The surface covered by this nanobody lay across a few strands of its target, a calcium-binding protein, and took in an adjoining loop and part of a helix. It mixed charged and polar side chains with exposed hydrophobic ones. Every structure and outcome described here came from computational prediction, and none was measured in a lab.

Target sequence: MGVLDTAELEAMIEEATVDAYKDDEQLTGLFTMLEEHLGLPFTTAVLGVEITVDGIDLTPDGRIVALCSRGGMRQSIGILELPLPSSAPEGAEWIEAYRHWAG

Starting nanobody: ELQLVESGGGLVQAGGSLTVSCAASGFTVSDYAMGWSRQAPGKERELVAGITADGRTKYADTVKGRFTISRDNAKNTLYLQMNSLKPEDTAMYYCARGEGLYSLLLGWFPYWGQGTQVTVSG

Predicted starting complex, target first:
């Protein structure tokens, strides 16, 4: 995927945050776009170990997390800290919109 | 830091009742989806009861009407009341914590205590 410019990211954020004034409302909007558009499941590697990203969630402390698994073990990783595979999943541009929004 | 300590397991006769407890520390129970899972020898771990942060509950069909999940937010403690116990309820019971808003819907409970054994004879 090519790099989205700032104007494109800001337009995506505006779409995700229509009528959202508080940060928690805006975060929910961005989560909704990720939930609708991000191609799940996908695989990636963390510290050389292949993991499956099965889903996403919002934490009580206001983060979007990737729900990761390997061999029956489950762990959540902040989606902004998650290494993406070389072949990015569908909808990965919404991770970049979220990153831009979070600043 | 995050700790989940189960207690209250034991041996009980079929048809009997038992309450298990989970003392939580390192987080506020009412902020998270919480649950009880069980694992019998040779079987996969299964979630039998869950409660969302806002207090909505969900039960596995195999325990509906017999088990009740509850919490005491002032004591930061989760409970499972088990009535009309059957031998097939014999398992190690684990307190479980979810990750976020959708944990109960998704069945995503990555944090577990060490468990308390419930044995139903009968």
């Amino acid at each position: 995927m090519g790099v989205l410019d700032t104007a494109e990211l800001e337009a995506m954020i505006e779409e995700a945050t229509v009528d959202a004034y508080k940060d928690d409302e805006q975060l929910t909007g961005l989560f909704t776009m990720l939930e609708e558009h991000l191609g799940l499941p996908f695989t990636t590697a963390v510290l050389g170990v292949e993991i499956t990203v099965d889903g996403i969630d919002l934490t009580p402390d206001g983060r979007i997390v990737a729900l990761c698994s390997r061999g029956g073990m489950r762990q959540s990783i902040g989606i902004l800290e998650l290494p993406l595979p070389s072949s990015a999943p569908e909808g990965a541009e919404w991770i970049e919109a979220y990153r831009h929004w979070a600043g | 830091e995050l700790q989940l300590v189960e207690s209250g397991g034991g041996l009980v006769q079929a048809g009997g009742s038992l309450t298990v407890s989970c003392a939580a520390s390192g987080f506020t129970v009412s902020d998270y989806a919480m649950g009880w899972s069980r694992q019998a020898p040779g079987k996969e771990r299964e979630l039998v009861a869950g409660i969302t942060a806002d207090g909505r509950t969900k039960y596995a069909d195999t325990v509906k009407g017999r088990f009740t999940i509850s919490r005491d937010n002032a004591k930061n403690t989760l409970y499972l009341q088990m009535n009309s116990l059957k031998p097939e309820d014999t398992a190690m019971y684990y307190c479980a914590r979810g990750e976020g808003l959708y944990s109960l819907l998704l069945g995503w409970f990555p944090y577990w205590g060490q468990g308390t054994q419930v044995t139903v004879s009968g």

Residues were numbered sequentially along each chain, without an antibody numbering scheme. At the start, the binder's CDR1 residues Asp31 and Tyr32 rested against target Pro60. In CDR3, the backbones of Leu101, Tyr102 and Ser103 hydrogen-bonded to target Asp57, and Leu101 also paired backbone to backbone with target Leu58. Binder Glu99 and Trp108 bonded to target Ser76, and the backbone of binder Gly107 to target Arg74. Each design below carried one binder edit, made on the best design so far, called the incumbent.

Benchmarked against the incumbent, the p.Tyr102Phe design ranked lower for predicted binding. The CDR3 tyrosine had lain against target Phe31 and Asp57, whereas the phenylalanine version could not be placed reliably on the target. The two residues differ only by a hydroxyl, which suggested that the polar tip of the ring was useful.

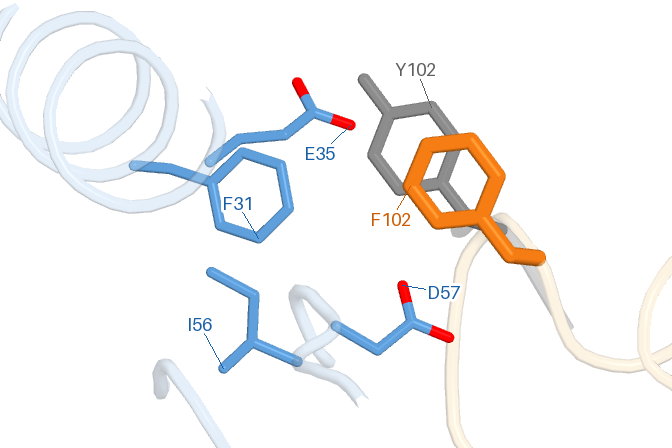
Close-up of p.Tyr102Phe, with the old side chain gray, the new one orange, and target Phe31, Glu35, Ile56 and Asp57 blue. In every panel, a dashed line is a polar contact in that particular model; some don't hold up in repeat predictions, and the text doesn't count them.

With p.Ser103Met in place, the target was predicted to be engaged less well than by the incumbent. This CDR3 serine had bonded to target Asp57 through both backbone and side chain, and no dependable binding arrangement emerged for its replacement. A long, nonpolar methionine may have fitted poorly so close to a carboxylate.

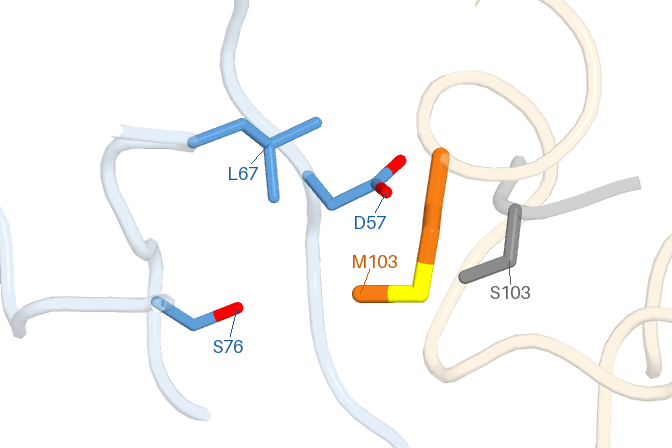
The p.Ser103Met edit beside target Asp57, Leu67 and Ser76.

For p.Tyr32Val, the direction of predicted binding was steeply downward. The CDR1 tyrosine had leaned on target Pro60, and with valine the binder's position became uncertain. Aromatic rings often stack well on proline, and a short, branched side chain probably could not supply the same flat face.

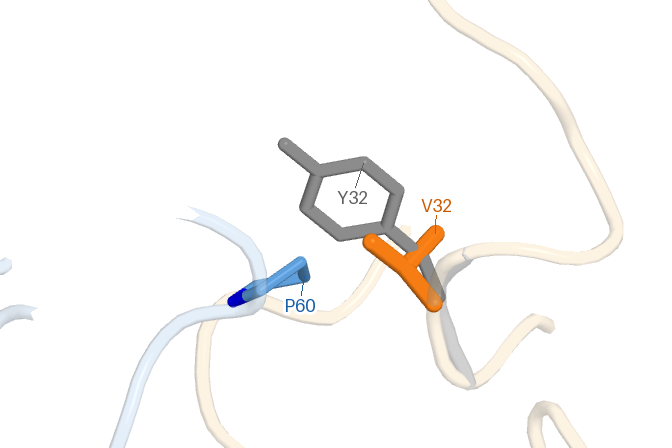
The p.Tyr32Val variant laid onto the earlier design's pose, with target Pro60.

After p.Tyr32Ile, the expected affinity was far below the incumbent's. Again a ring contact with target Pro60 gave way to a complex that could not be modelled with confidence. Isoleucine is larger and greasier than valine, so hydrophobicity alone seemed no substitute for the tyrosine.

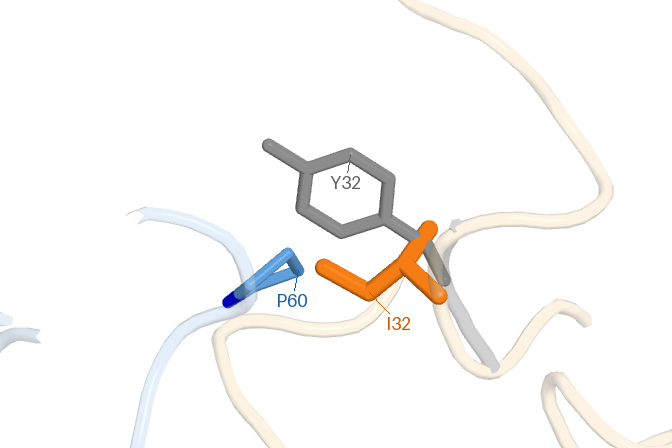
The p.Tyr32Ile variant laid onto the earlier design's pose, with target Pro60.

The computed interface for p.Gly100Arg was far worse than the incumbent's. This CDR3 glycine had only skimmed the target stretch from Asp57 to Pro60, and the arginine design found no convincing placement. Although an acidic partner was nearby, there may have been no room for a large side chain, or the loop may have needed glycine's flexibility.

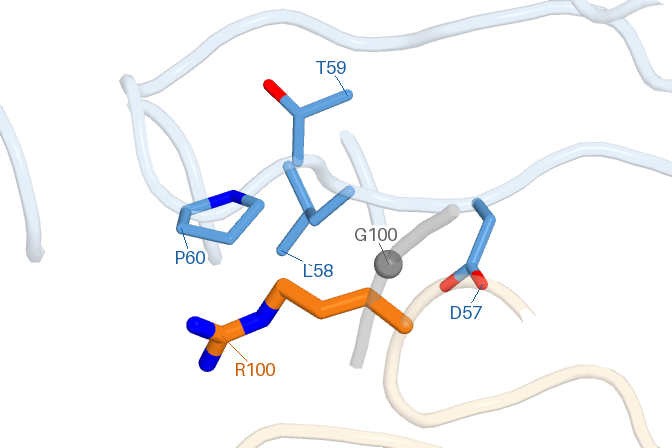
The p.Gly100Arg edit with target Asp57, Leu58, Thr59 and Pro60.

The p.Val29Leu design was similar to the incumbent in predicted affinity and was not carried forward. Neither residue at this CDR1 position made lasting contact with the target. Elsewhere, the side chain of binder Ser103 lost its hydrogen bond to target Asp57, at no evident cost.

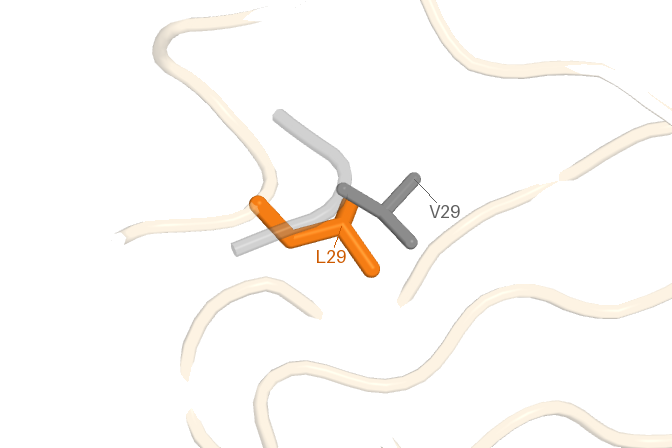
The p.Val29Leu edit, with no target residue close enough to be drawn.

Set against the incumbent, the p.Leu105Lys design ranked far higher for predicted binding and became the new incumbent. The CDR3 leucine had made no consistent contact, while the lysine just grazed target Asp54. Binder Ser103 also traded its side-chain hydrogen bond to target Asp57 for a packing contact. Such small changes hardly explained so large a gain, but charges attract at a distance, and a positive side chain plausibly suited this acidic part of the target.

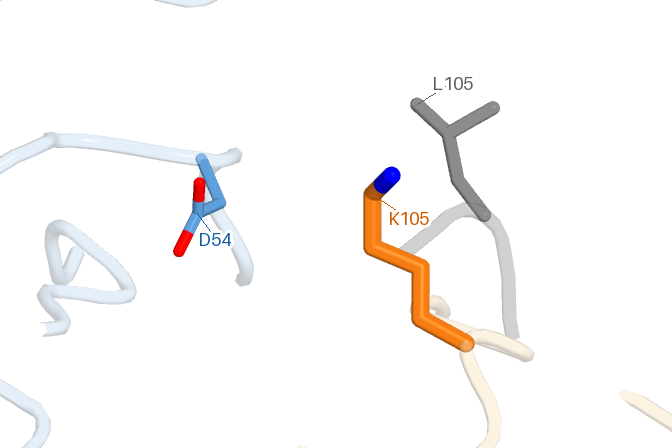
The p.Leu105Lys edit with target Asp54, the old binder laid onto the new pose.

With p.Tyr102His in place, modelled engagement of the target was far poorer than the incumbent's. In the Lys105 background, the tyrosine had nestled against target Phe31 and Leu58 while its backbone bonded to target Asp57. Histidine left the binding geometry unresolved, perhaps because its smaller, more polar ring was a poor partner for those hydrophobic side chains.

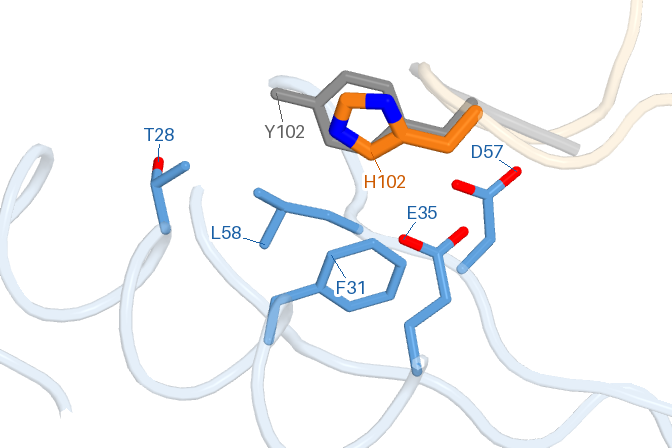
The p.Tyr102His edit among target Thr28, Phe31, Glu35, Asp57 and Leu58.

The p.Lys105Met edit sent predicted binding sharply downward from the incumbent. The light touch on target Asp54 disappeared, binder Leu101 came away from target Thr59 and Pro60, and binder Tyr102 shifted from target Leu58 to Asp57. A regained hydrogen bond from binder Trp108 to target Ser76 did not compensate. Methionine has much of lysine's length but, like the original leucine, no charge, which strengthened the electrostatic explanation.

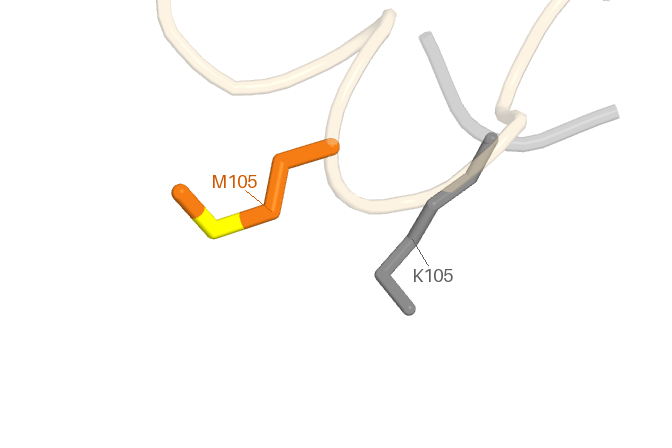
The p.Lys105Met edit, the old binder laid onto the new pose, with no target residue near enough to draw.

After p.Tyr102Trp, the computed affinity was much lower than the incumbent's. Tyrosine had sat against target Phe31 and Leu58, but the tryptophan design yielded no trustworthy arrangement. Its double ring may have been the wrong size or shape for that spot.

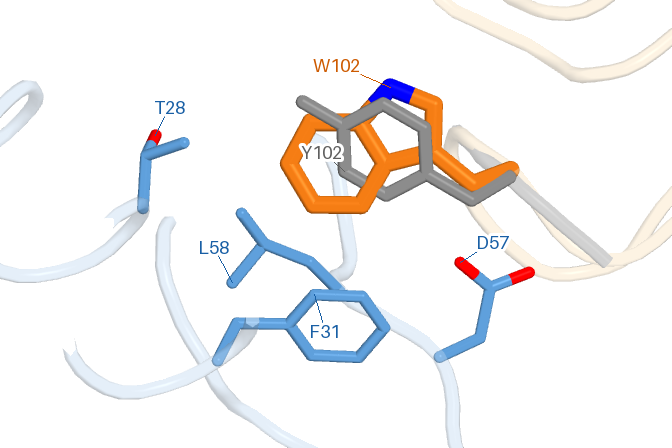
The p.Tyr102Trp edit with target Thr28, Phe31, Asp57 and Leu58.

The interface of p.Leu101Asn was predicted to be far weaker than that of the incumbent. Asparagine preserved this CDR3 position's backbone hydrogen bonds to target Asp57 and Leu58 and settled against Leu58, but it gave up leucine's contacts with target Thr59 and Pro60. The backbone bonds were apparently not enough without a nonpolar side chain covering the end of the strand.

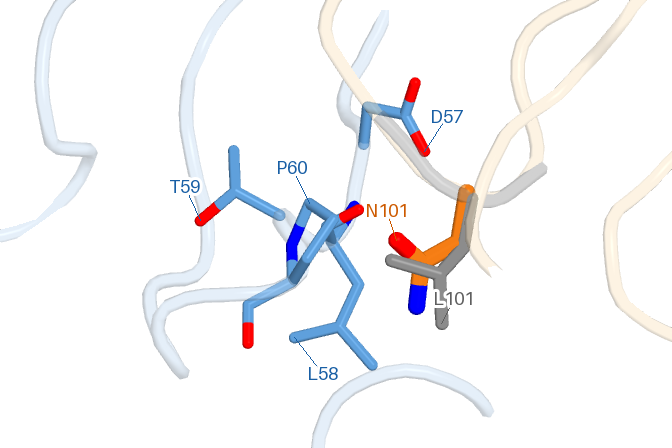
The p.Leu101Asn edit alongside target Asp57, Leu58, Thr59 and Pro60.

Compared with the incumbent, the p.Ser103Thr design ranked higher for predicted binding, and the edit was carried forward together with Lys105. Threonine kept the backbone bond to target Asp57, formed a side-chain hydrogen bond where serine had by then only pressed against that residue, and reached target Leu67. Binder Leu101 also gained packing against target Leu58. The likely advantage was that one small side chain offered a hydroxyl to the aspartate and a methyl group to the nearby leucine.

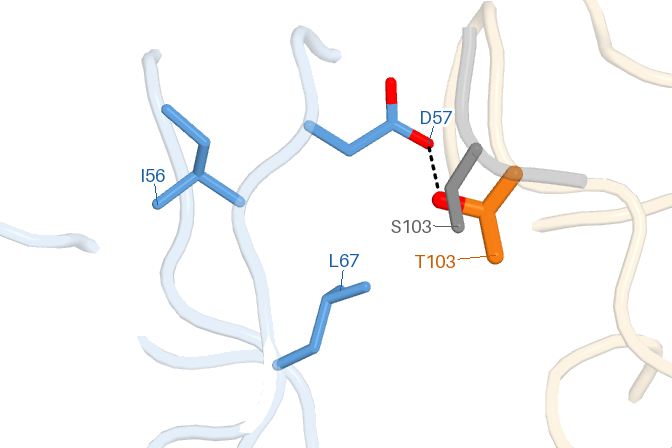
The p.Ser103Thr edit with target Ile56, Asp57 and Leu67.

With p.Trp108Gln in place, the target was expected to be held far less well than by the new incumbent. The CDR3 tryptophan had spread over target Leu67, Cys68, Arg74 and Gln75. Glutamine retained only Leu67 and added a hydrogen bond to the backbone of target Asp54. Binder Glu99 picked up contacts with target Leu67 and Ser76, and binder Thr103 bonded to the backbone of target Ile56, while binder Leu101 lost target Thr59. These scattered gains seemed unable to replace one broad ring surface.

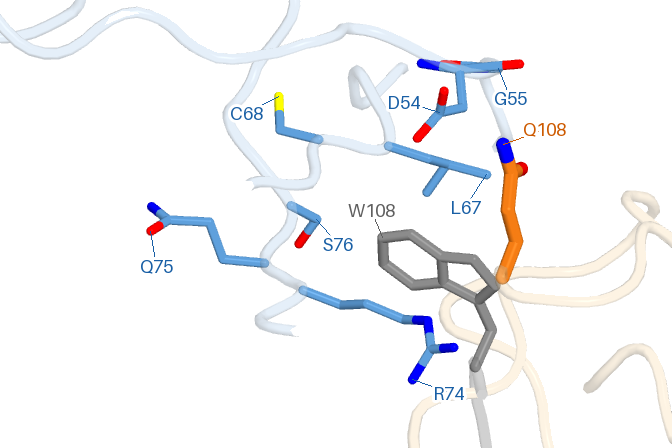
The p.Trp108Gln edit with target residues including Asp54, Leu67, Cys68, Arg74 and Gln75.

When p.Tyr102Trp was made again, now alongside Thr103, predicted binding moved far downward from the incumbent. This time the tryptophan was placed, and it matched tyrosine's contacts with target Phe31 and Leu58 and its backbone bond to target Asp57. The contacts did not explain the loss.

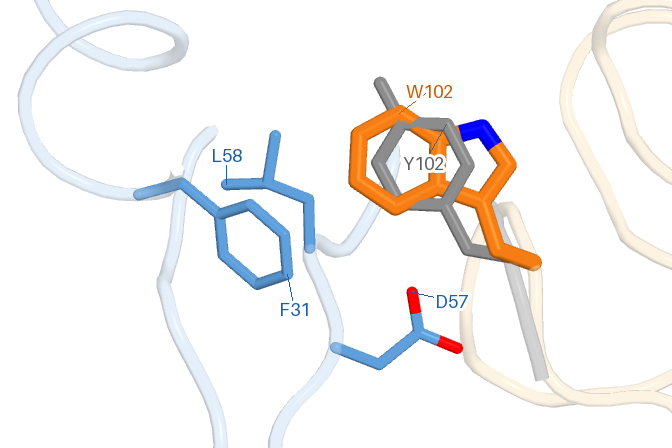
The p.Tyr102Trp edit with target Phe31, Asp57 and Leu58.

After p.Gly107Trp, the modelled affinity was lower than the incumbent's. The CDR3 glycine had merely brushed target Arg74, whereas tryptophan lay against it. That added contact did not account for the decline, though the bulky residue may have strained a loop shape that glycine adopted easily.

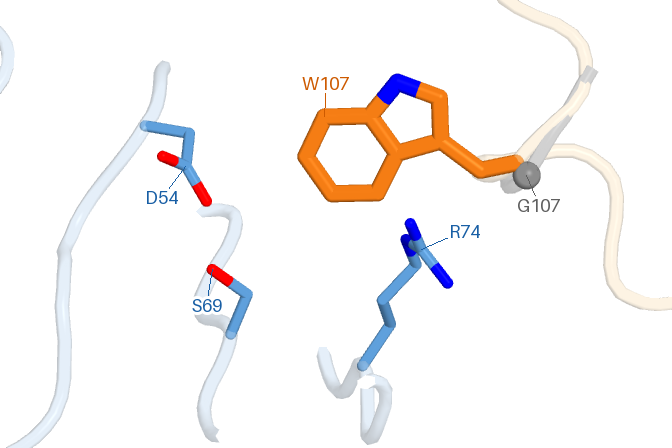
The p.Gly107Trp edit near target Asp54, Ser69 and Arg74.

For p.Tyr102Met, the predicted interface was poorer than the incumbent's. Methionine still touched target Phe31 and kept the backbone bond to target Asp57, but it no longer lay against target Leu58. Binder Asp31 also parted from target Pro60. A slim, flexible chain probably covered the hydrophobic patch less fully than the tyrosine ring had.

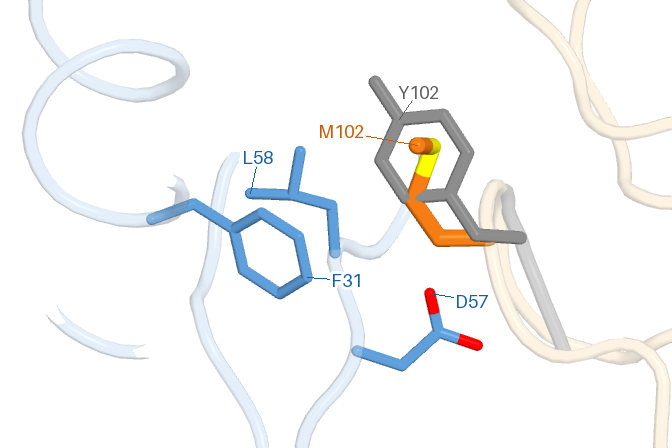
The p.Tyr102Met edit beside target Phe31, Asp57 and Leu58.

The p.Trp108Phe design had lower computed affinity than the incumbent. Phenylalanine maintained the contacts with target Leu67, Arg74 and Gln75 but lost the one with Cys68. The setback was milder than with glutamine, consistent with a site that rewarded a larger aromatic surface.

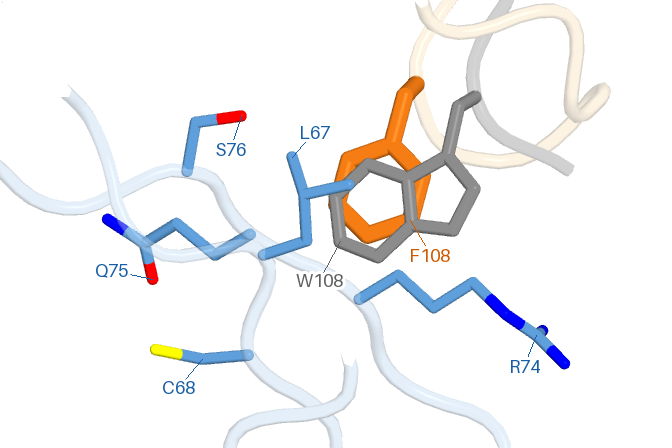
The p.Trp108Phe edit with target Leu67, Cys68, Arg74, Gln75 and Ser76.

Benchmarked against the incumbent, the p.Tyr102Leu design ranked lower for predicted binding. Like methionine, leucine kept the contact with target Phe31 and the backbone bond to target Asp57 while letting go of target Leu58. It appeared to lack the reach to span both hydrophobic partners.

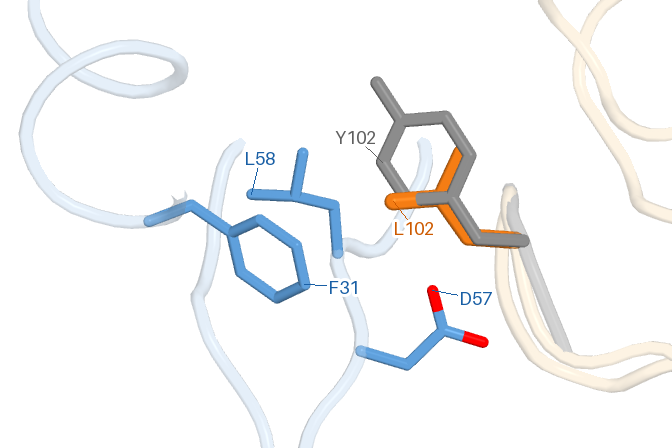
The p.Tyr102Leu edit with target Phe31, Asp57 and Leu58.

The best design overall combined p.Leu105Lys and p.Ser103Thr. It was predicted to bind far better than the starting nanobody, and its interface was modelled with confidence.

Final nanobody: ELQLVESGGGLVQAGGSLTVSCAASGFTVSDYAMGWSRQAPGKERELVAGITADGRTKYADTVKGRFTISRDNAKNTLYLQMNSLKPEDTAMYYCARGEGLYTLKLGWFPYWGQGTQVTVSG

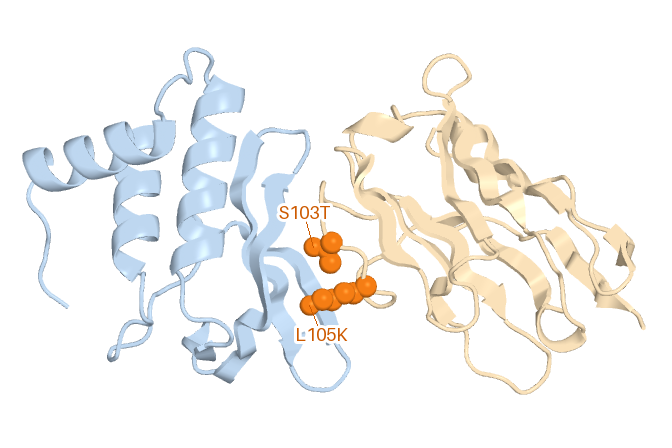
The whole final complex, with the target pale blue, the binder pale orange, and the side chains changed by p.Leu105Lys and p.Ser103Thr as orange spheres.

The predictions favored a binder whose CDR3 backbone at positions 101 to 103 hydrogen-bonded to target Asp57 and Leu58, with well-fitted side chains around that anchor. At binder position 101 this meant a nonpolar leucine over target Leu58, Thr59 and Pro60. At 102 it meant tyrosine across target Phe31 and Leu58, and at 103 a small, hydroxyl-bearing threonine serving both target Asp57 and Leu67. They also favored the broad ring of binder Trp108 over target Leu67, Cys68, Arg74 and Gln75, binder Tyr32 on target Pro60, and a lysine at binder position 105, probably for its positive charge near target Asp54.

The binder changes they disfavored were branched aliphatic residues at 32, bulky replacements for the glycines at 100 and 107, a polar amide at 101, a long nonpolar chain at 103, uncharged hydrophobic residues at 105, and smaller side chains at 108. At 102, every alternative tried, aromatic or not, was predicted to bind less well than tyrosine.